Side-chain changes in a nanobody modelled against a bacterial AMMECR1 domain-containing protein

The starting design was a 125-residue nanobody (VHH) for which no dependable placement could be found on the target, a bacterial AMMECR1 domain-containing protein. Nothing was tested at the bench: all structures and all effects on binding were computed.

Target sequence: MDILHPPERAFTIEELDPKNYGIIVISETGKQGLLLPDLEGVDTVEQQIMICQRKAGMSNSEKFYLKKFKVDRYPEE

Starting nanobody: QVQLVESGGGLVQAGGSLRLSCAASGRTISSYTMGWFRQAPGKEREFVAAISGSDSSTYYADSVKGRFTISRDNAKNTVYLQMNSLKPEDTAVYYCAAEGRSGLMSSRDNNYAYWGQGTQVTVSS

This is the structural model for those sequences.
């Protein structure tokens, strides 16, 4: 079970970490893509952003901003 | 491909002001994240300021916060660094840098793909 903390605006790459933070990419036209943290095969911030843009159907020239969020994960035993 | 040319450097007395310009060509930089870095002799290049390509929000190194202002003029395809209350420790070669992929600001120089040649700023006491 994952508990998502409220997203907050991210301004720098240094605030992000694909293992510890999920991201939301929001375009100026209102398109959004979300990716949870700690996904297999997603090792860089650049990958996180690119995947979110594809999921949202954003064009290459579309402006966007980011939010980051933490997830508390409770593994089932 | 983007080419960046800095200008506006020079010699200035401590407490003075200087405005650097970074003129871009080859592509429109309106959606690029732009940064200023500086390097003093014998020191590592360090982050100064950035302006986001996504919404023009800004980010500053602690050492310049409150004294320097980064801004963008998309009609002129140019980024500026207004430097006020200059100190001798601000003496360095200042570089303009650009990143067009992520829209994020970065204090890491390896996140920027395009760089200018630099402009010398010397602050005398």
């Amino acid at each position: 079970m994952d508990i998502l903390h409220p997203p907050e605006r991210a301004f720098t790459i240094e605030e992000l970490d694909p293992k510890n933070y999920g991201i939301i990419v929001i375009s100026e036209t209102g398109k959004q893509g979300l990716l949870l943290p700690d996904l297999e095969g997603v090792d860089t911030v650049e990958q996180q952003i690119m995947i979110c843009q594809r999921k949202a159907g954003m064009s290459n020239s579309e402006k966007f901003y980011l939010k980051k969020f933490k997830v508390d994960r409770y593994p089932e035993e | 491909q983007v080419q960046l040319v800095e200008s506006g450097g020079g010699l200035v007395q401590a407490g003075g002001s200087l405005r650097l310009s970074c003129a871009a060509s080859g592509r429109t930089i309106s959606s690029y994240t732009m940064g200023w870095f500086r390097q003093a002799p014998g020191k590592e290049r360090e982050f100064v300021a950035a302006i986001s390509g996504s919404d023009s929000s800004t980010y500053y190194a602690d050492s310049v916060k409150g004294r320097f202002t980064i801004s963008r003029d998309n009609a002129k395809n140019t980024v500026y660094l207004q430097m006020n209350s200059l100190k001798p420790e601000d003496t360095a070669v200042y570089y303009c840098a650009a990143e067009g992929r992520s829209g994020l600001m970065s204090s890491r120089d390896n996140n920027y793909a395009y760089w200018g040649q630099g402009t010398q700023v010397t602050v005398s006491s």

Residues are numbered sequentially along each chain, not by an antibody scheme. Every change was made in the nanobody, and each candidate was built from, and compared with, the best design up to that point, called the working design.

1. The first candidate combined p.Ser30Asn/p.Tyr59Arg/p.Ser106Pro/p.Ser107Tyr across all three CDR loops, at positions with no assignable contacts. It underperformed the start in silico. Its placement was also uncertain, so no contact could explain the loss.

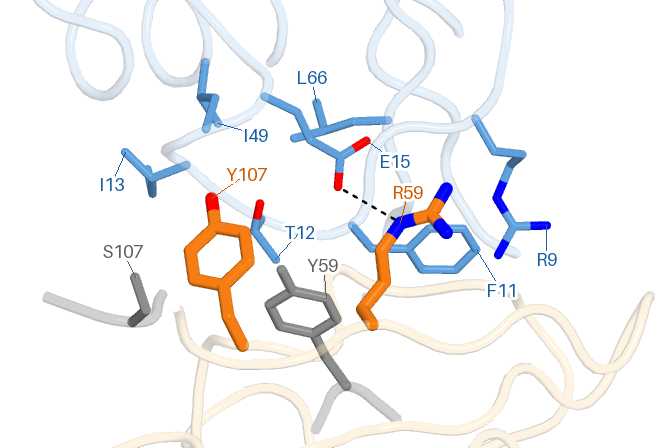
p.Tyr59Arg/p.Ser107Tyr with target Arg9, Phe11, Thr12 and Ile13; in close-ups, old side chains are gray, new ones orange and target residues blue. The close-ups each come from a single predicted structure, whose polar contacts are dashed; the description keeps to bonds found in a majority of the models.

2. Again without known contacts, p.Asp55Gly/p.Ser102Gly/p.Ser107Pro altered CDR2 and CDR3. Predicted affinity fell, and the nanobody remained unplaced. Glycine loosens a backbone and proline restricts it, but whether either mattered here was unclear.

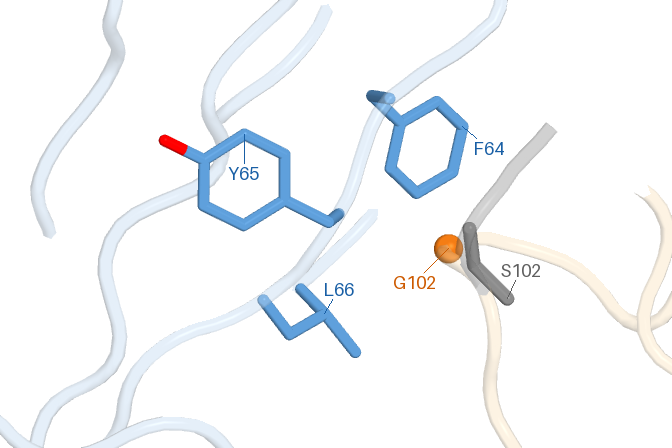
p.Ser102Gly with target Phe64, Tyr65 and Leu66, the old binder laid onto the new pose.

3. The changes p.Ser57Glu/p.Gly103Ala/p.Leu104Asn/p.Arg108Trp replaced one CDR2 and three CDR3 residues, none with an established partner. They were predicted to impair binding. No reliable interface emerged to show why, and the starting design was retained.

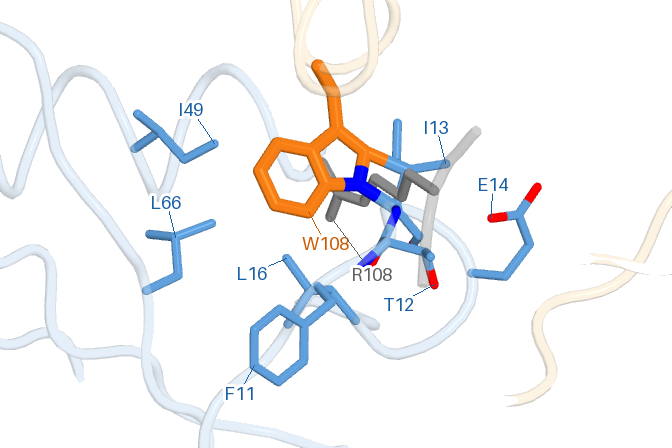
p.Arg108Trp with target Phe11, Thr12, Ile13 and Glu14, the old binder laid onto the new pose.

4. In CDR3, p.Glu99Leu/p.Ser107Arg removed an acid and added a base where contacts were still undefined. Predicted affinity rose, and this became the working design. The nanobody now had a credible pose, in which Arg107 lay against target Glu14 and made a backbone hydrogen bond to it, while Leu99 had no consistent partner. A more positive loop may have suited that acidic residue, although neither change was tried alone.

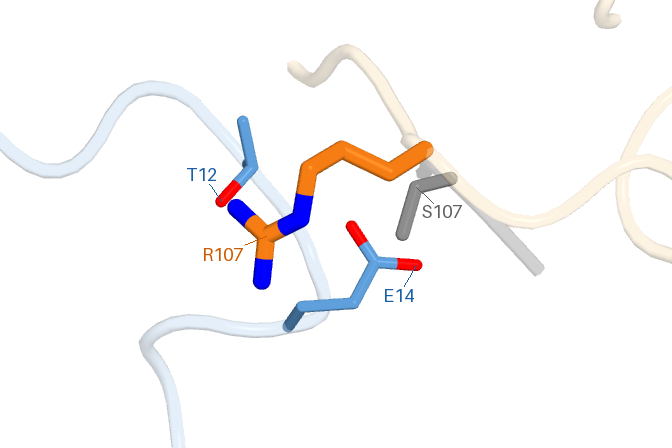
p.Ser107Arg with target Thr12 and Glu14.

5. The single change p.Ser54Val replaced a CDR2 serine that grazed target Arg9, Lys63 and Phe64. Predicted affinity was essentially unchanged, and the valine was not adopted. It only brushed Lys63 and Phe64, and new packing elsewhere, of nanobody Ser31 on target Lys63 and Ser102 on target Phe64, brought no evident benefit.

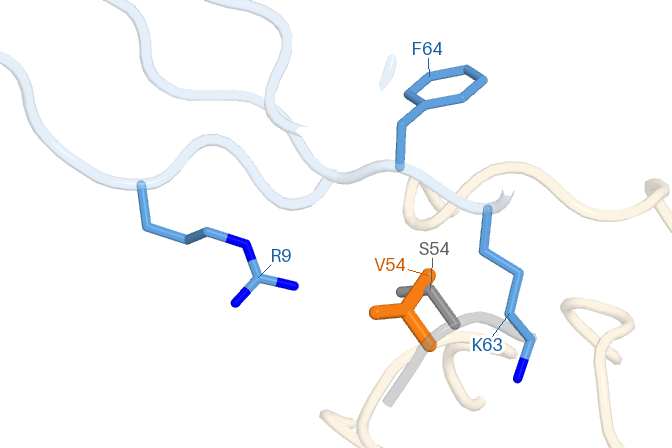
p.Ser54Val with target Arg9, Lys63 and Phe64.

6. The valine reappeared in p.Gly53Ala/p.Ser54Val/p.Arg101Tyr. Beforehand, Gly53 skimmed target Lys63, Ser54 had the light contacts just described, and CDR3 Arg101 hardly reached target Phe64. The candidate outperformed the working design in silico and replaced it. Ala53 and Val54 remained marginal contacts, but Tyr101 packed against target Ile13, Ile49 and Phe64. Nanobody Ser102 now rested on target Lys63, and both it and Gly103 hydrogen-bonded to the backbone of target Phe64. An aromatic ring plausibly suited this hydrophobic patch better than a charged arginine, though its share of the gain was not isolated.

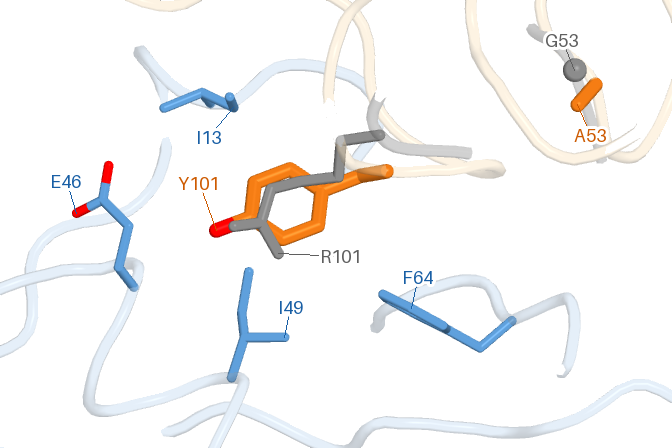
p.Gly53Ala/p.Arg101Tyr with target Ile13, Glu46, Ile49 and Phe64.

7. Two CDR3 contacts were altered by p.Leu104Lys/p.Arg108Asn. Leu104 had nestled among target Phe11, Thr12, Ile13 and Leu66, while Arg108 lay against target Glu14 with a backbone hydrogen bond. Predicted affinity fell sharply, and the pose became uncertain. Placing a charge among nonpolar groups was probably costly, as may have been removing a base beside Glu14.

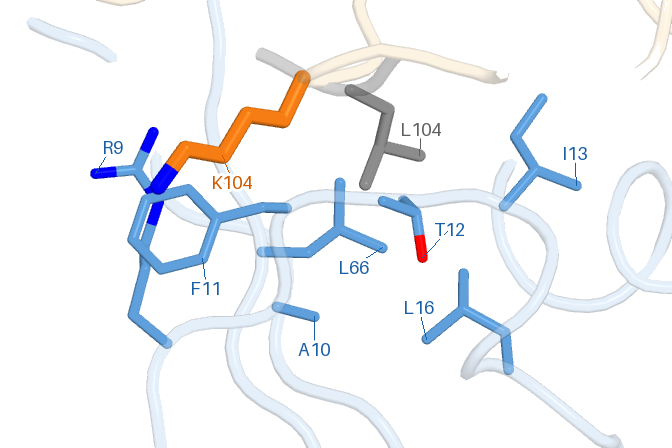
p.Leu104Lys with target Phe11, Thr12, Ile13 and Leu66, the variant laid onto the earlier design's pose.

8. With p.Asp55Arg/p.Ser102Trp, the residues replaced were a CDR2 aspartate salt-bridged to target Arg9 and the CDR3 serine that met target Lys63 and the Phe64 backbone. The pair was predicted to impair binding severely, leaving no trustworthy pose. Arg55 would be expected to repel Arg9, and tryptophan could not reproduce a serine hydroxyl's close bonding geometry; either might have sufficed.

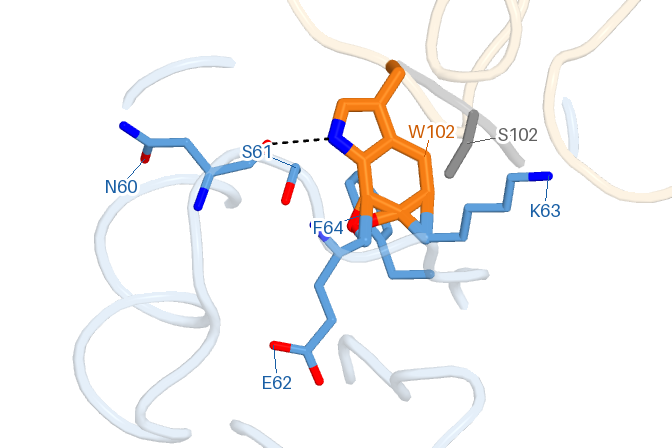
p.Ser102Trp with target Ser61, Glu62, Lys63 and Phe64.

9. The next candidate carried p.Gly103Ile/p.Asn111Arg in CDR3, where Gly103 had paired backbone to backbone with target Phe64 and Asn111 had leaned on target Ile13. It underperformed by a wide margin in silico and could not be placed reliably. A branched side chain may have obstructed the close approach of the two backbones, although the arginine could also have contributed.

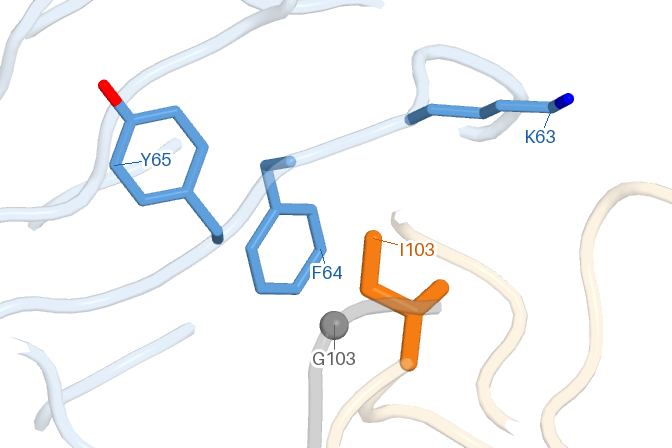
p.Gly103Ile with target Lys63, Phe64 and Tyr65, the variant laid onto the earlier design's pose.

10. By itself, p.Asp55Glu lengthened the CDR2 acid that formed the salt bridge with target Arg9. Predicted affinity rose, and the change was carried forward. Glu55 made the same bridge, so the gain involved no new partner; the extra methylene perhaps let the charges meet with less strain.

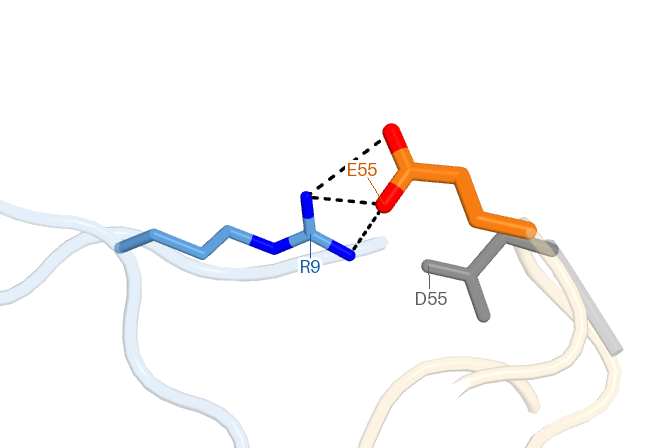
p.Asp55Glu with target Arg9.

11. The reversions p.Ala53Gly/p.Val54Ser restored the original CDR2 residues where Ala53 grazed target Lys63 and Val54 by now packed on target Tyr65. A steep fall in predicted affinity followed. Gly53 still skimmed Lys63, Ser54 hydrogen-bonded to the Phe64 backbone, and nanobody Tyr101 gained contact with target Glu46. These contacts apparently did not make up for the lost nonpolar packing or for a more flexible loop. The alanine and valine thus mattered as a pair in this background, although valine alone had earlier been neutral.

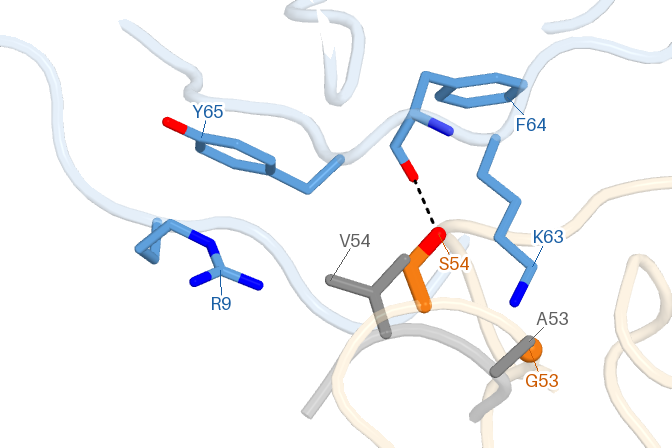
p.Ala53Gly/p.Val54Ser with target Arg9, Lys63, Phe64 and Tyr65.

12. In p.Ser30His/p.Leu99Val, CDR1 Ser30 had been in faint contact with target Lys63, and CDR3 Leu99 had come to rest on target Ile13. The candidate performed about as well as the working design in silico and was not taken forward. His30 remained peripheral, and the shorter Val99 made no stable contact, suggesting that reaching Ile13 from this position contributed little.

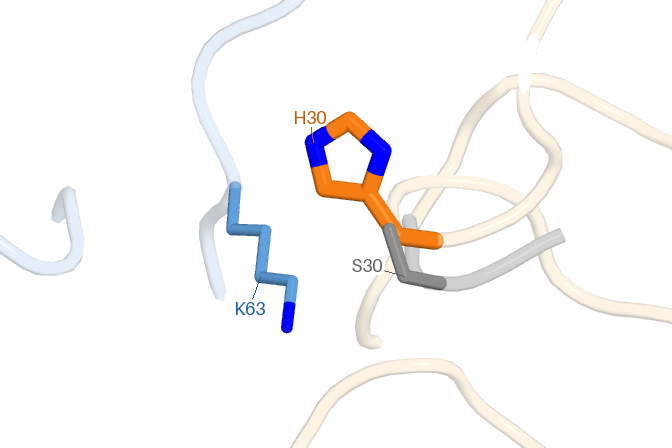
p.Ser30His with target Lys63.

13. The changes p.Ser57Glu/p.Tyr101Val/p.Gly103Glu affected CDR2 Ser57, which lay on target Phe11, the tyrosine spanning target Ile13, Ile49 and Phe64, and the glycine bonded to the Phe64 backbone. They were predicted to impair binding greatly, and a dependable pose was lost. Valine probably covered too little of the hydrophobic patch, and both new acids would have bordered aromatic residues, but these effects could not be separated.

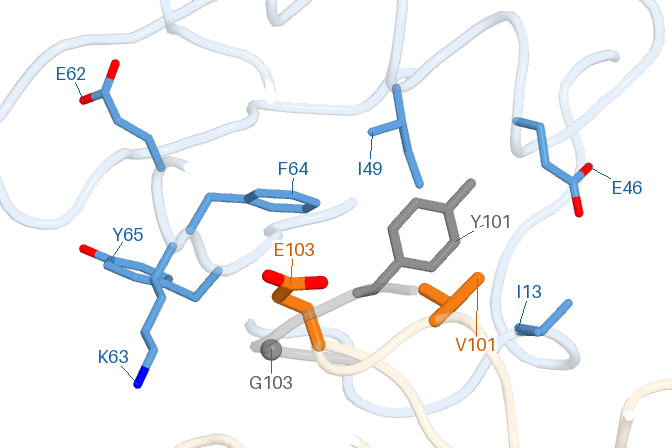
p.Tyr101Val/p.Gly103Glu with target Ile13, Glu46, Ile49, Phe64 and Tyr65.

14. Within CDR3, p.Leu99Asp/p.Arg107Met replaced the leucine touching target Ile13 and the arginine lying against, and backbone-bonded to, target Glu14. Predicted affinity fell heavily, and the placement became doubtful. As in the starting design, position 99 was acidic and position 107 uncharged, a combination that seemed ill suited to a surface bearing Ile13 and Glu14.

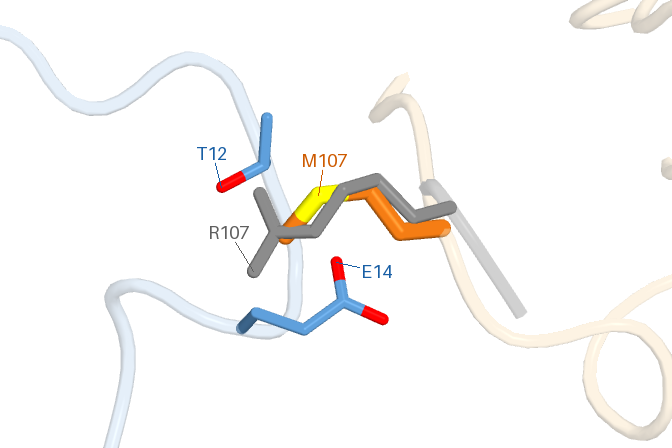
p.Arg107Met with target Thr12 and Glu14.

15. CDR1 and CDR3 were altered together by p.Ser31Leu/p.Thr33Ser/p.Asp109Ala/p.Asn111Lys. Ser31 had brushed target Ser61 and Lys63, Thr33 and Asp109 had no regular partners, and Asn111 touched target Ile13. The set was predicted to improve binding and gave the new working design. Leu31 packed on Ser61 and Lys63, while Lys111 kept the Ile13 contact and added a salt bridge to target Glu46. Ser33 and Ala109 made no lasting contact, and nanobody Arg108 lost its backbone hydrogen bond to target Glu14. Fuller packing and better charge complementarity were likely contributors, but no single change could be credited.

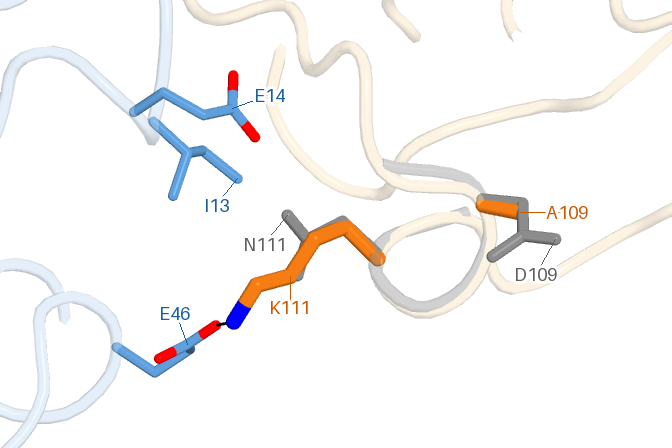
p.Asp109Ala/p.Asn111Lys with target Ile13, Glu14 and Glu46.

16. The changes p.Ser30His/p.Tyr59Gln/p.Gly103Ser replaced a serine grazing target Lys63, a CDR2 tyrosine resting on target Thr12 and the glycine paired with target Phe64. This candidate underperformed in silico and was set aside. His30 and Gln59 kept their predecessors' partners, and Ser103 hydrogen-bonded to the Phe64 backbone and packed on target Tyr65. However, packing was lost between nanobody Val54, Ser102 and Arg107 and target Tyr65, Lys63 and Glu14, respectively. Even a small side chain at 103 may have displaced the loops, though the loss of the ring at 59 could also have been responsible.

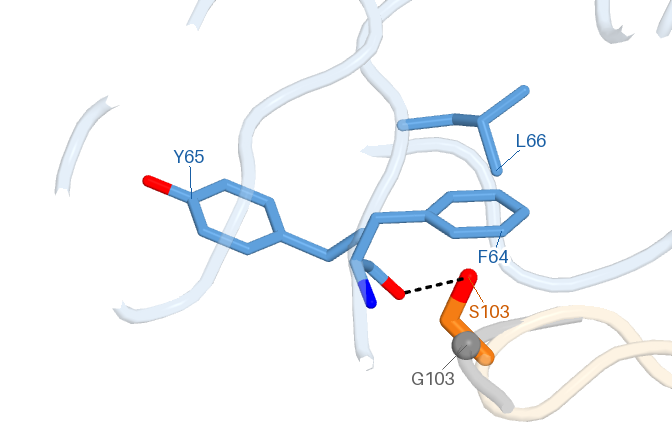
p.Gly103Ser with target Phe64, Tyr65 and Leu66.

The best design overall was candidate 15, which also carried the changes from candidates 4, 6 and 10. It far outperformed the start in silico, and its modelled interface was well defined.

Final nanobody: QVQLVESGGGLVQAGGSLRLSCAASGRTISLYSMGWFRQAPGKEREFVAAISAVESSTYYADSVKGRFTISRDNAKNTVYLQMNSLKPEDTAVYYCAALGYSGLMSRRANKYAYWGQGTQVTVSS

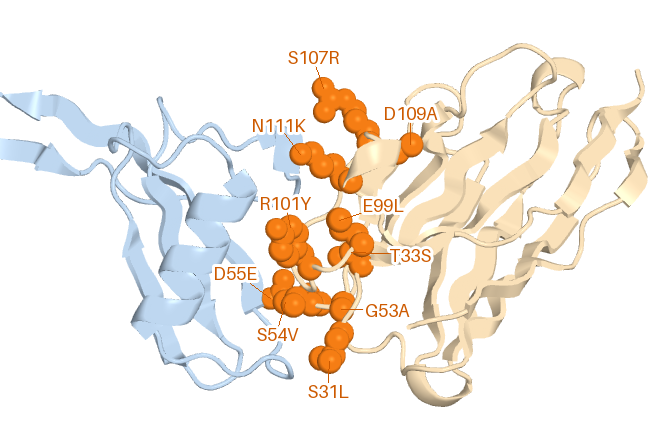
The whole final complex, with the target in pale blue, the nanobody in pale orange and side chains that differ from the start as orange spheres.

The predictions favored a binder whose CDR3 covered the target's hydrophobic surface: an aromatic residue at 101 against target Ile13, Ile49 and Phe64, and leucine at 104 against target Phe11, Thr12, Ile13, Leu16 and Leu66. Hydrogen bonds appeared to hold this loop in place, from the small Ser102 and Gly103 to the backbone of target Phe64, and from the Met105 backbone to that of target Phe11 and Ile13. Around this core, the favored charges complemented the target's: glutamate at 55 for target Arg9, arginines at 107 and 108 alongside Ser106 for target Glu14, and lysine at 111 for target Glu46. At the rim, the preferred design had Leu31 on target Ser61 and Lys63, Ala53 with Val54 beside target Tyr65, and Ser57 and Tyr59 on target Phe11 and Thr12.

The predictions argued against bulk at 102, any of the side chains tried at 103, a polar or charged residue at 104, a small one at 101, an acid at 57 or 99, a base at 55, and loss of the bases near target Glu14. Most of these preferences were inferred from changes made in combination, and only the advantage of glutamate over aspartate at 55 was isolated as a predicted gain.